Q: What surface of the target does the binder cover?

A: The target is an NlpC/P60 domain-containing protein from Bacillota. A helical minibinder of 75 residues lies across several of its strands, a loop bearing a histidine, and a short helix rich in tryptophan and arginine. All structures and outcomes here are computed, with no experimental confirmation.

Q: The target sequence is: MDEAVARHIGIPYRHNGRGQDGLDCLGLVVSFYRSLGIEVPDGDGQPIPQDWWKHDPERYLRGILAHGKPVEGPLQPLDFVYFTLTQGVVTHGGVMVDRQRFIHVMEGHSVMVTRLGSWWQRRLAGARRLV

The starting binder is: QNYKVTEILKMPPEESIKILKERIKKVDPDDEELKSQLVEAYYIAKALYNAIQRGDMNEVMEIMDAMMEFQRENQ

Folding the sequences together gives this model.
Amino acid sequence: MDEAVARHIGIPYRHNGRGQDGLDCLGLVVSFYRSLGIEVPDGDGQPIPQDWWKHDPERYLRGILAHGKPVEGPLQPLDFVYFTLTQGVVTHGGVMVDRQRFIHVMEGHSVMVTRLGSWWQRRLAGARRLV
Amino acid sequence: QNYKVTEILKMPPEESIKILKERIKKVDPDDEELKSQLVEAYYIAKALYNAIQRGDMNEVMEIMDAMMEFQRENQ
């Protein structure tokens, strides 16, 4: 866990980024799980438009929701968390690194770990346990 | 100089977004509490700005509720 976090901290956001020169939200999730030996689908293999949420609002979830199980109880390390940040559409996600914090990346910034505070909890659309 | 995160959120959301975006880039990466507060505030400000632009007054009120809770927690 800690080594995987350290390897990803500071990687800049890049739309459709999938490497150490830049990651987007999905790219980070895929890369982070892979560094722990967990393979998850990387979308549909097509570039994601900047305004994807207007045309295909379930795009972030589609591949990941085919794997793992919904989390019904308390969040645990390695749970995938996803959030409705825009118009009730899931537009953001990350991975729990302990019971209180998640790793994620935001446009204009780099990969970071932040606390799952009250704003994130209000916007939490669900979580998946991919074990 | 450095406004408190709760005071930044009292500004118009377009100004809050600009200030918070820059503060997040400069925050001590080891100051996890402040970093988390800045990130949370940044998303609140963006959500509020976007809801206003769409004219979705129900969403604006919901976000203002979330903002007041954030401010109570981080006074």

In the first round, would E69Q, in binder helix 4, tighten or loosen the grip on the target?

A: Loosen it greatly, the prediction says. Binder E69 forms a salt bridge with target R122, and with glutamine no reliable binding position emerges. The shape is similar, so the lost charge is the likely cause. The starting binder remains the working design.

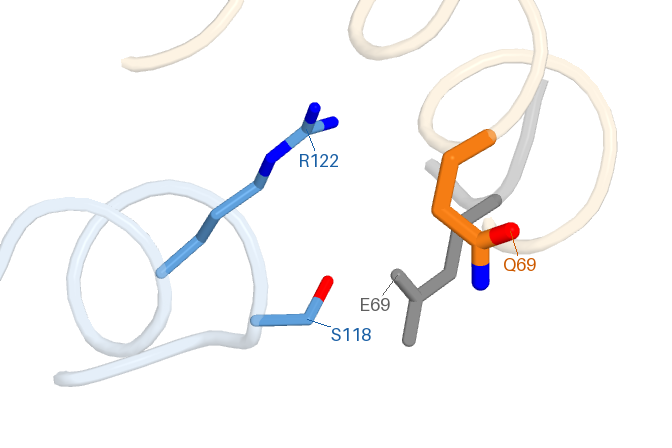
E69Q beside target S118 and R122, with the old side chain gray, the new one orange and target residues blue. Here and below, any dashes link polar atoms that lie close in one sampled model; some don't hold up in repeat predictions, and the text doesn't count them.

Q: Should Y43G, in helix 3, be avoided?

A: In this design, yes: predicted binding drops steeply. Binder Y43 rests against target L85, M106, W119 and W120. Glycine has no side chain to cover that hydrophobic patch, but the variant's placement is too uncertain to establish a cause. The change is dropped.

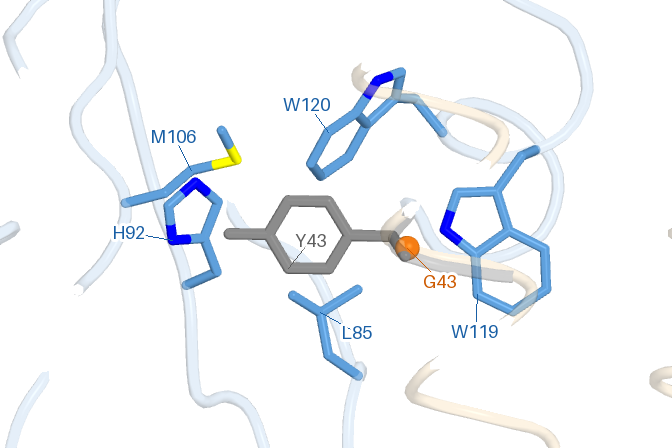
Y43G laid onto the earlier design's pose, with target L85, H92, M106, W119 and W120.

Q: Does binding survive E40D, also in helix 3, intact?

A: No, it is predicted to weaken severely. Binder E40 lies against target G117, W119 and W120 and hydrogen bonds to the backbone of S118 and W119. These begin a helix, where exposed backbone NH groups suit a carboxylate. Aspartate keeps the charge yet yields no dependable complex, perhaps because it is too short. E40 stays.

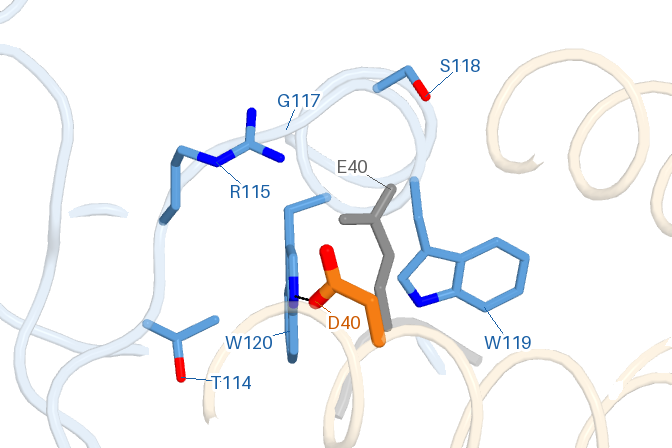
E40D with target G117, S118, W119 and W120.

Q: How is the thermodynamic favourability of binding affected by K21D, in helix 2?

A: It goes up in the prediction. Binder K21 leans on target H109 and makes a backbone hydrogen bond to it, while D21 hydrogen bonds through its side chain. A short carboxylate is plausibly the better partner for histidine. Binder K25, Y42 and E69 also gain contact with target H109, M106 and S118, respectively. K21D joins the working design.

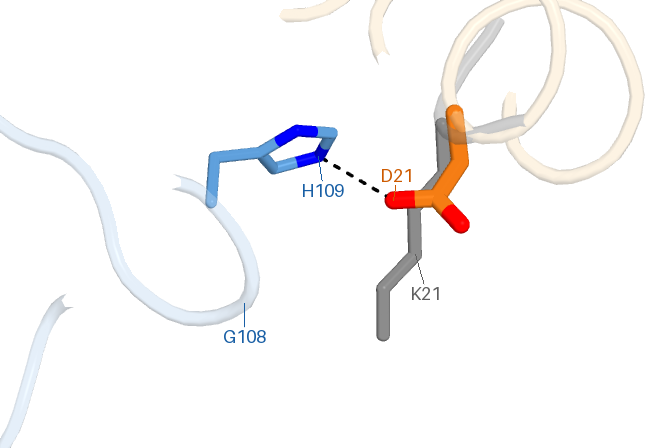
K21D next to target G108 and H109.

Q: Describe the shift in predicted affinity resulting from I44F, in helix 3.

A: It falls sharply. Binder I44 sits against target W119, and the phenylalanine variant cannot be placed with confidence. A larger, rigid ring may crowd the tryptophan, so isoleucine is kept.

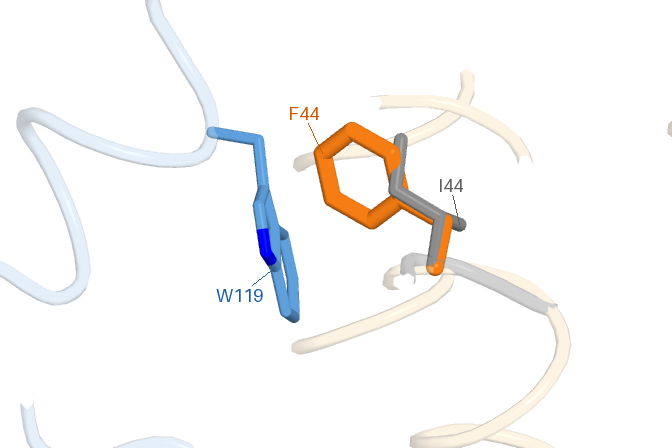
I44F superimposed on the earlier design's pose, beside target W119.

Q: Would E40K tighten or loosen the grip?

A: Loosen it drastically, as modelled. No trustworthy bound arrangement appears. Lysine cannot accept glutamate's hydrogen bonds from the backbone of target S118 and W119, and its charge probably suits the positive end of that helix poorly. The working design is unchanged.

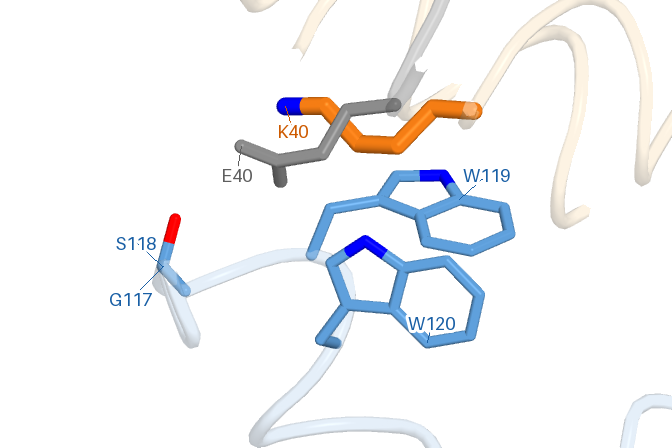
E40K near target G117, S118, W119 and W120.

Q: Should Y43E be avoided?

A: Yes, predicted binding drops. Glutamate still reaches target M106, W119 and W120, but no longer L85. Binder V39 gains target W120, while binder I24 loses M106 and binder K35 loses its hydrogen bond to the backbone of target V113. Placing a charge against such a nonpolar patch is probably costly, and the change is set aside.

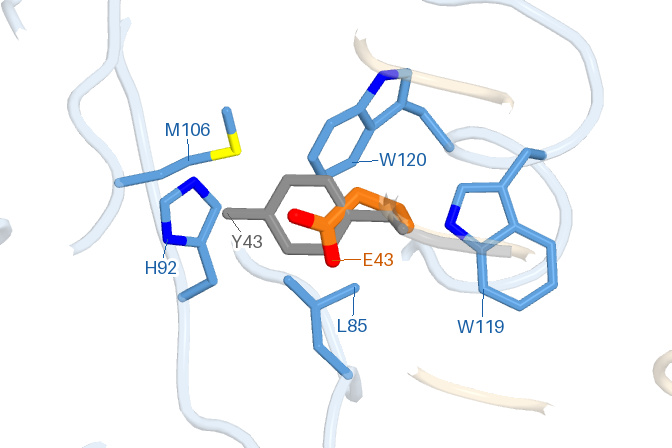
Y43E among target L85, H92, M106, W119 and W120.

Q: Does binding come through S36K, in helix 3, intact?

A: No, it is expected to be far weaker. Binder S36 nestles against target R115 and hydrogen bonds to its backbone. A long, positive lysine may fit badly beside that arginine, although the modelled complex is too unsure to show it. Serine stays.

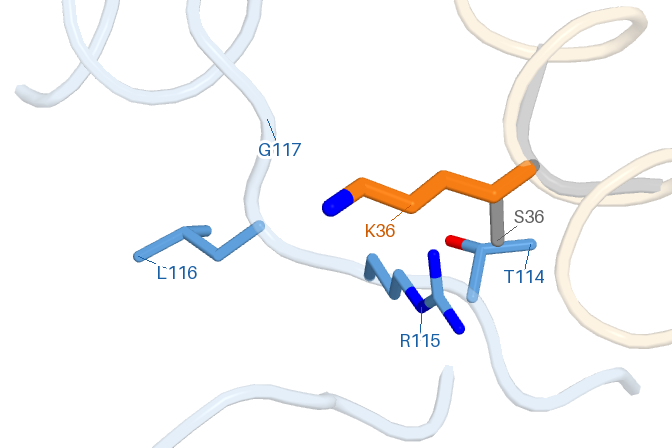
S36K laid onto the earlier design's pose, with target T114, R115, L116 and G117.

Q: What does D21P do to the favourability of binding?

A: Computed favourability goes far down. Proline trades aspartate's side-chain hydrogen bond to target H109 for packing and a backbone bond, much like the original lysine. Binder K35 loses its bond to target V113, and binder E40 and E69 stop resting on target W120 and S118, respectively. Proline may distort helix 2 and pass the strain along. D21 is retained.

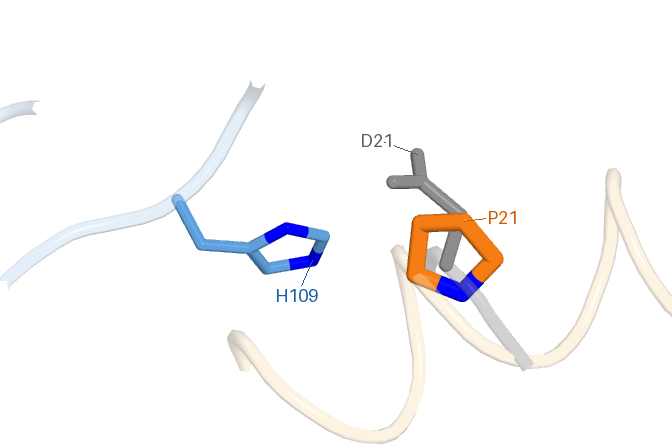
D21P beside target H109.

Q: Describe what happens to predicted affinity with S36Y.

A: It falls a long way. Tyrosine presses on target T114 and R115 but lacks serine's hydrogen bond to the R115 backbone, and binder E40 loses its bond to target S118. The bulky ring may keep helix 3 from seating closely. It is not adopted.

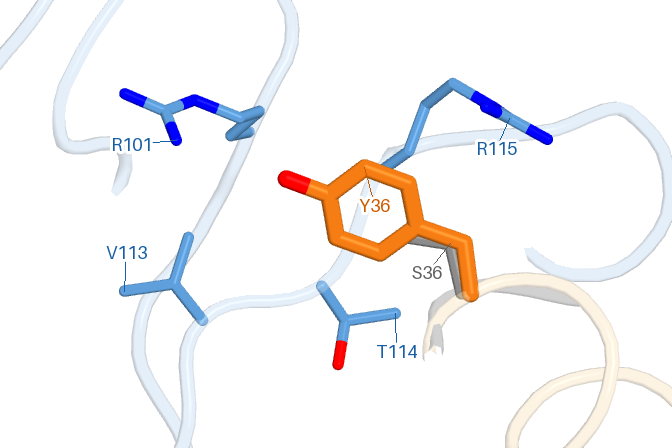
S36Y with target R101, V113, T114 and R115.

Q: Would the grip be tighter or looser with E40L?

A: Much looser, by prediction. Leucine still touches target W119 and W120 but cannot make glutamate's hydrogen bonds, and the binder moves. Binder D21 and K25 lose target H109, and binder I24 loses M106. New contacts from binder K35, V39 and E62 to target S110, H109 and R122, respectively, do not compensate. Glutamate seems to hold the binder in register, and it stays.

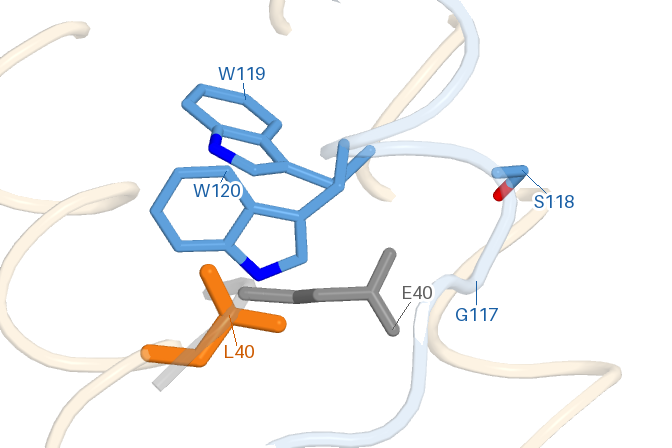
E40L alongside target G117, S118, W119 and W120.

Q: Is S36N a change to avoid?

A: Yes, modelled binding drops heavily. Asparagine keeps both the contact with target R115 and the bond to its backbone, and the only loss is between binder V39 and target T114. The contacts hardly explain so large a fall, though the extra size may matter. The working design keeps serine.

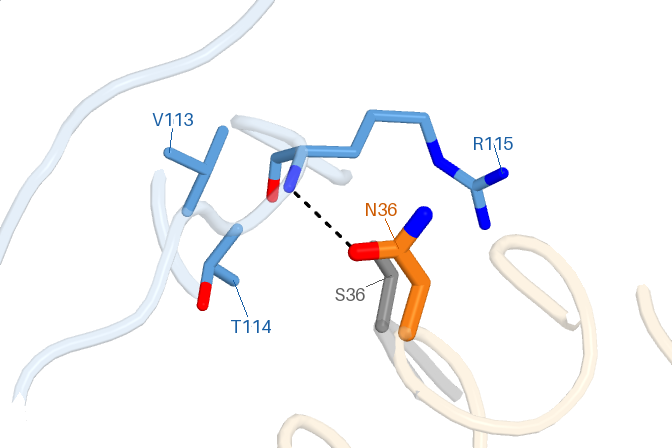
S36N near target V113, T114 and R115.

Q: Does binding survive Y43G intact when the binder carries D21?

A: Yes, and it is predicted to improve. Tyrosine's contacts with target L85, M106 and W120 vanish, and glycine only grazes W119. Binder V39 gains target W120, and binder I24 loses M106. Removing the ring may let helix 3 settle differently, but Y43E shows those same shifts and fares worse. Only K21D separates this variant from the one in round two, so the effect appears to depend on that background, for reasons the contacts leave unclear. The working design now carries K21D and Y43G.

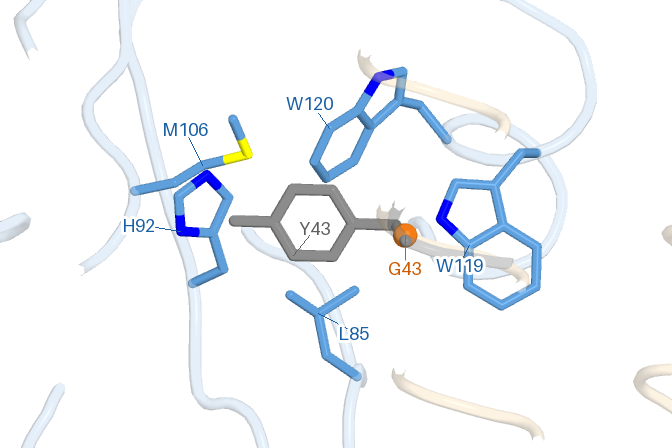
Y43G with target L85, H92, M106, W119 and W120.

Q: How does E32V, in helix 3, affect the favourability of binding?

A: It goes down steeply in the prediction. Binder E32 pairs its charge with target R101, and the valine variant has no well-defined place on the target. Losing the salt bridge probably hurts, and valine is also less comfortable in a helix. E32 remains.

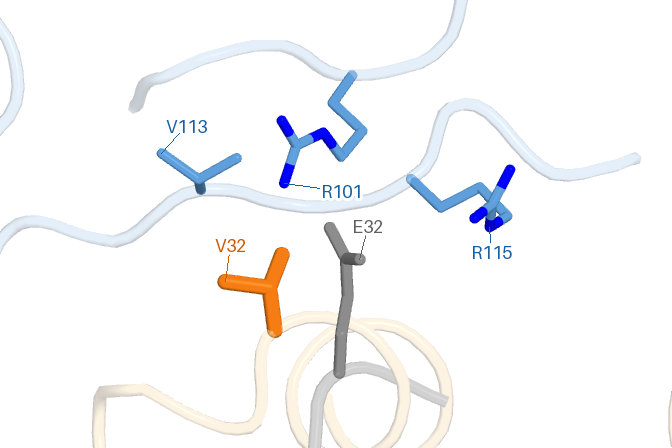
E32V beside target R101, V113 and R115.

Q: Describe how predicted affinity responds to I63V, in helix 4.

A: It plunges, and the bound position becomes uncertain. Binder I63 only brushes target R123, so direct contacts do not account for this. Isoleucine may support the binder's own helix packing, and it is kept.

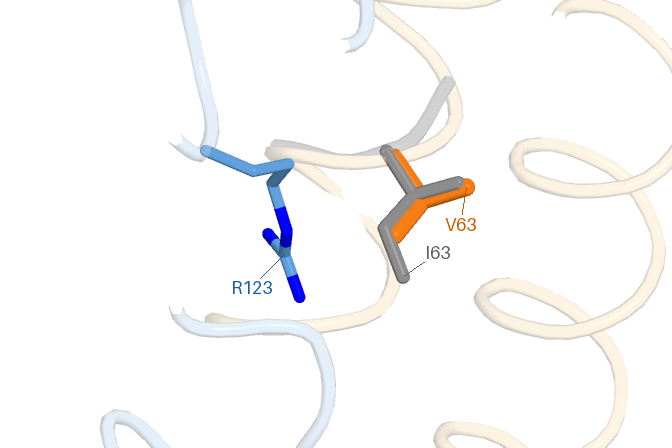
I63V overlaid on the earlier design's pose, near target R123.

Q: Would I17V, in helix 2, tighten or loosen the grip?

A: Neither, likely: predicted binding is about the same. Neither side chain makes lasting contact with the target. Binder E40 picks up a hydrogen bond to the backbone of target G117 without clear benefit, and the change is not carried forward.

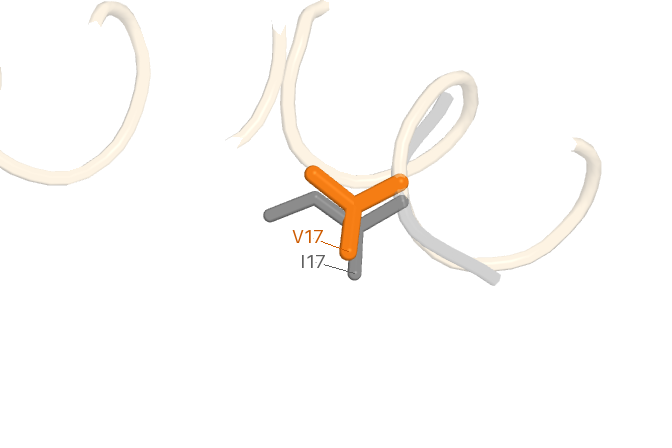
I17V, with no target residue close enough to be drawn.

Q: Should S36V be avoided?

A: Yes, expected binding drops sharply, and no convincing complex forms. Valine lacks the hydroxyl that bonds to the backbone of target R115. Since asparagine keeps that bond and also fares badly, limited room is the explanation that best fits every replacement tried here. Serine stays.

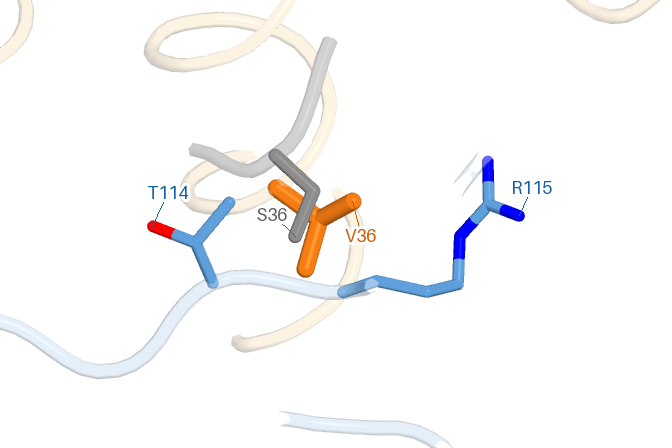
S36V next to target T114 and R115.

Q: Which design is best overall?

A: The one carrying K21D and Y43G. It is predicted to bind far better than the starting binder, with a confidently modelled interface.

Its sequence is: QNYKVTEILKMPPEESIKILDERIKKVDPDDEELKSQLVEAYGIAKALYNAIQRGDMNEVMEIMDAMMEFQRENQ

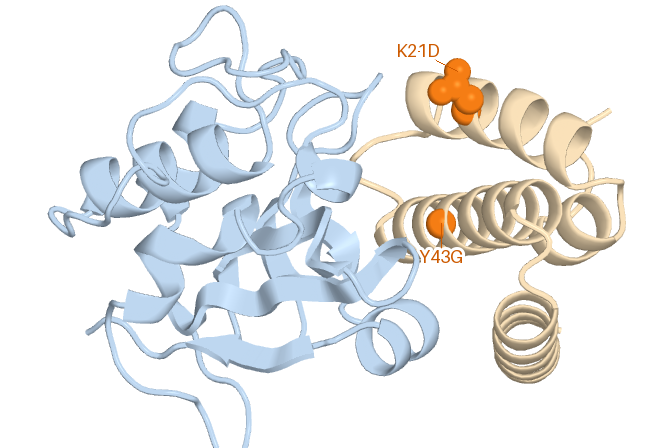
The whole final complex, with the target pale blue, the binder pale orange and the changes K21D and Y43G marked by orange spheres.

Q: What does this target want from a binder?

A: The predictions favor a helix 3 fastened to the target's backbone, with a small serine at binder position 36 against target R115 and a full-length glutamate at 40 against S118 and W119. Around these, they favor modest nonpolar side chains, binder V39, I44 and A47, over the patch formed by target M106, W119 and W120. Acidic binder residues suit the edges: E32 for target R101, E69 for R122 and D21 for H109. Glycine at binder position 43 is favored only in the design that also has D21.

On the binder, they argue against enlarging positions 36 or 44, shortening, neutralizing or reversing E40, and removing the charge at 32 or 69. They also disfavor proline at 21, glutamate at 43 and trimming I63, even though that residue scarcely meets the target.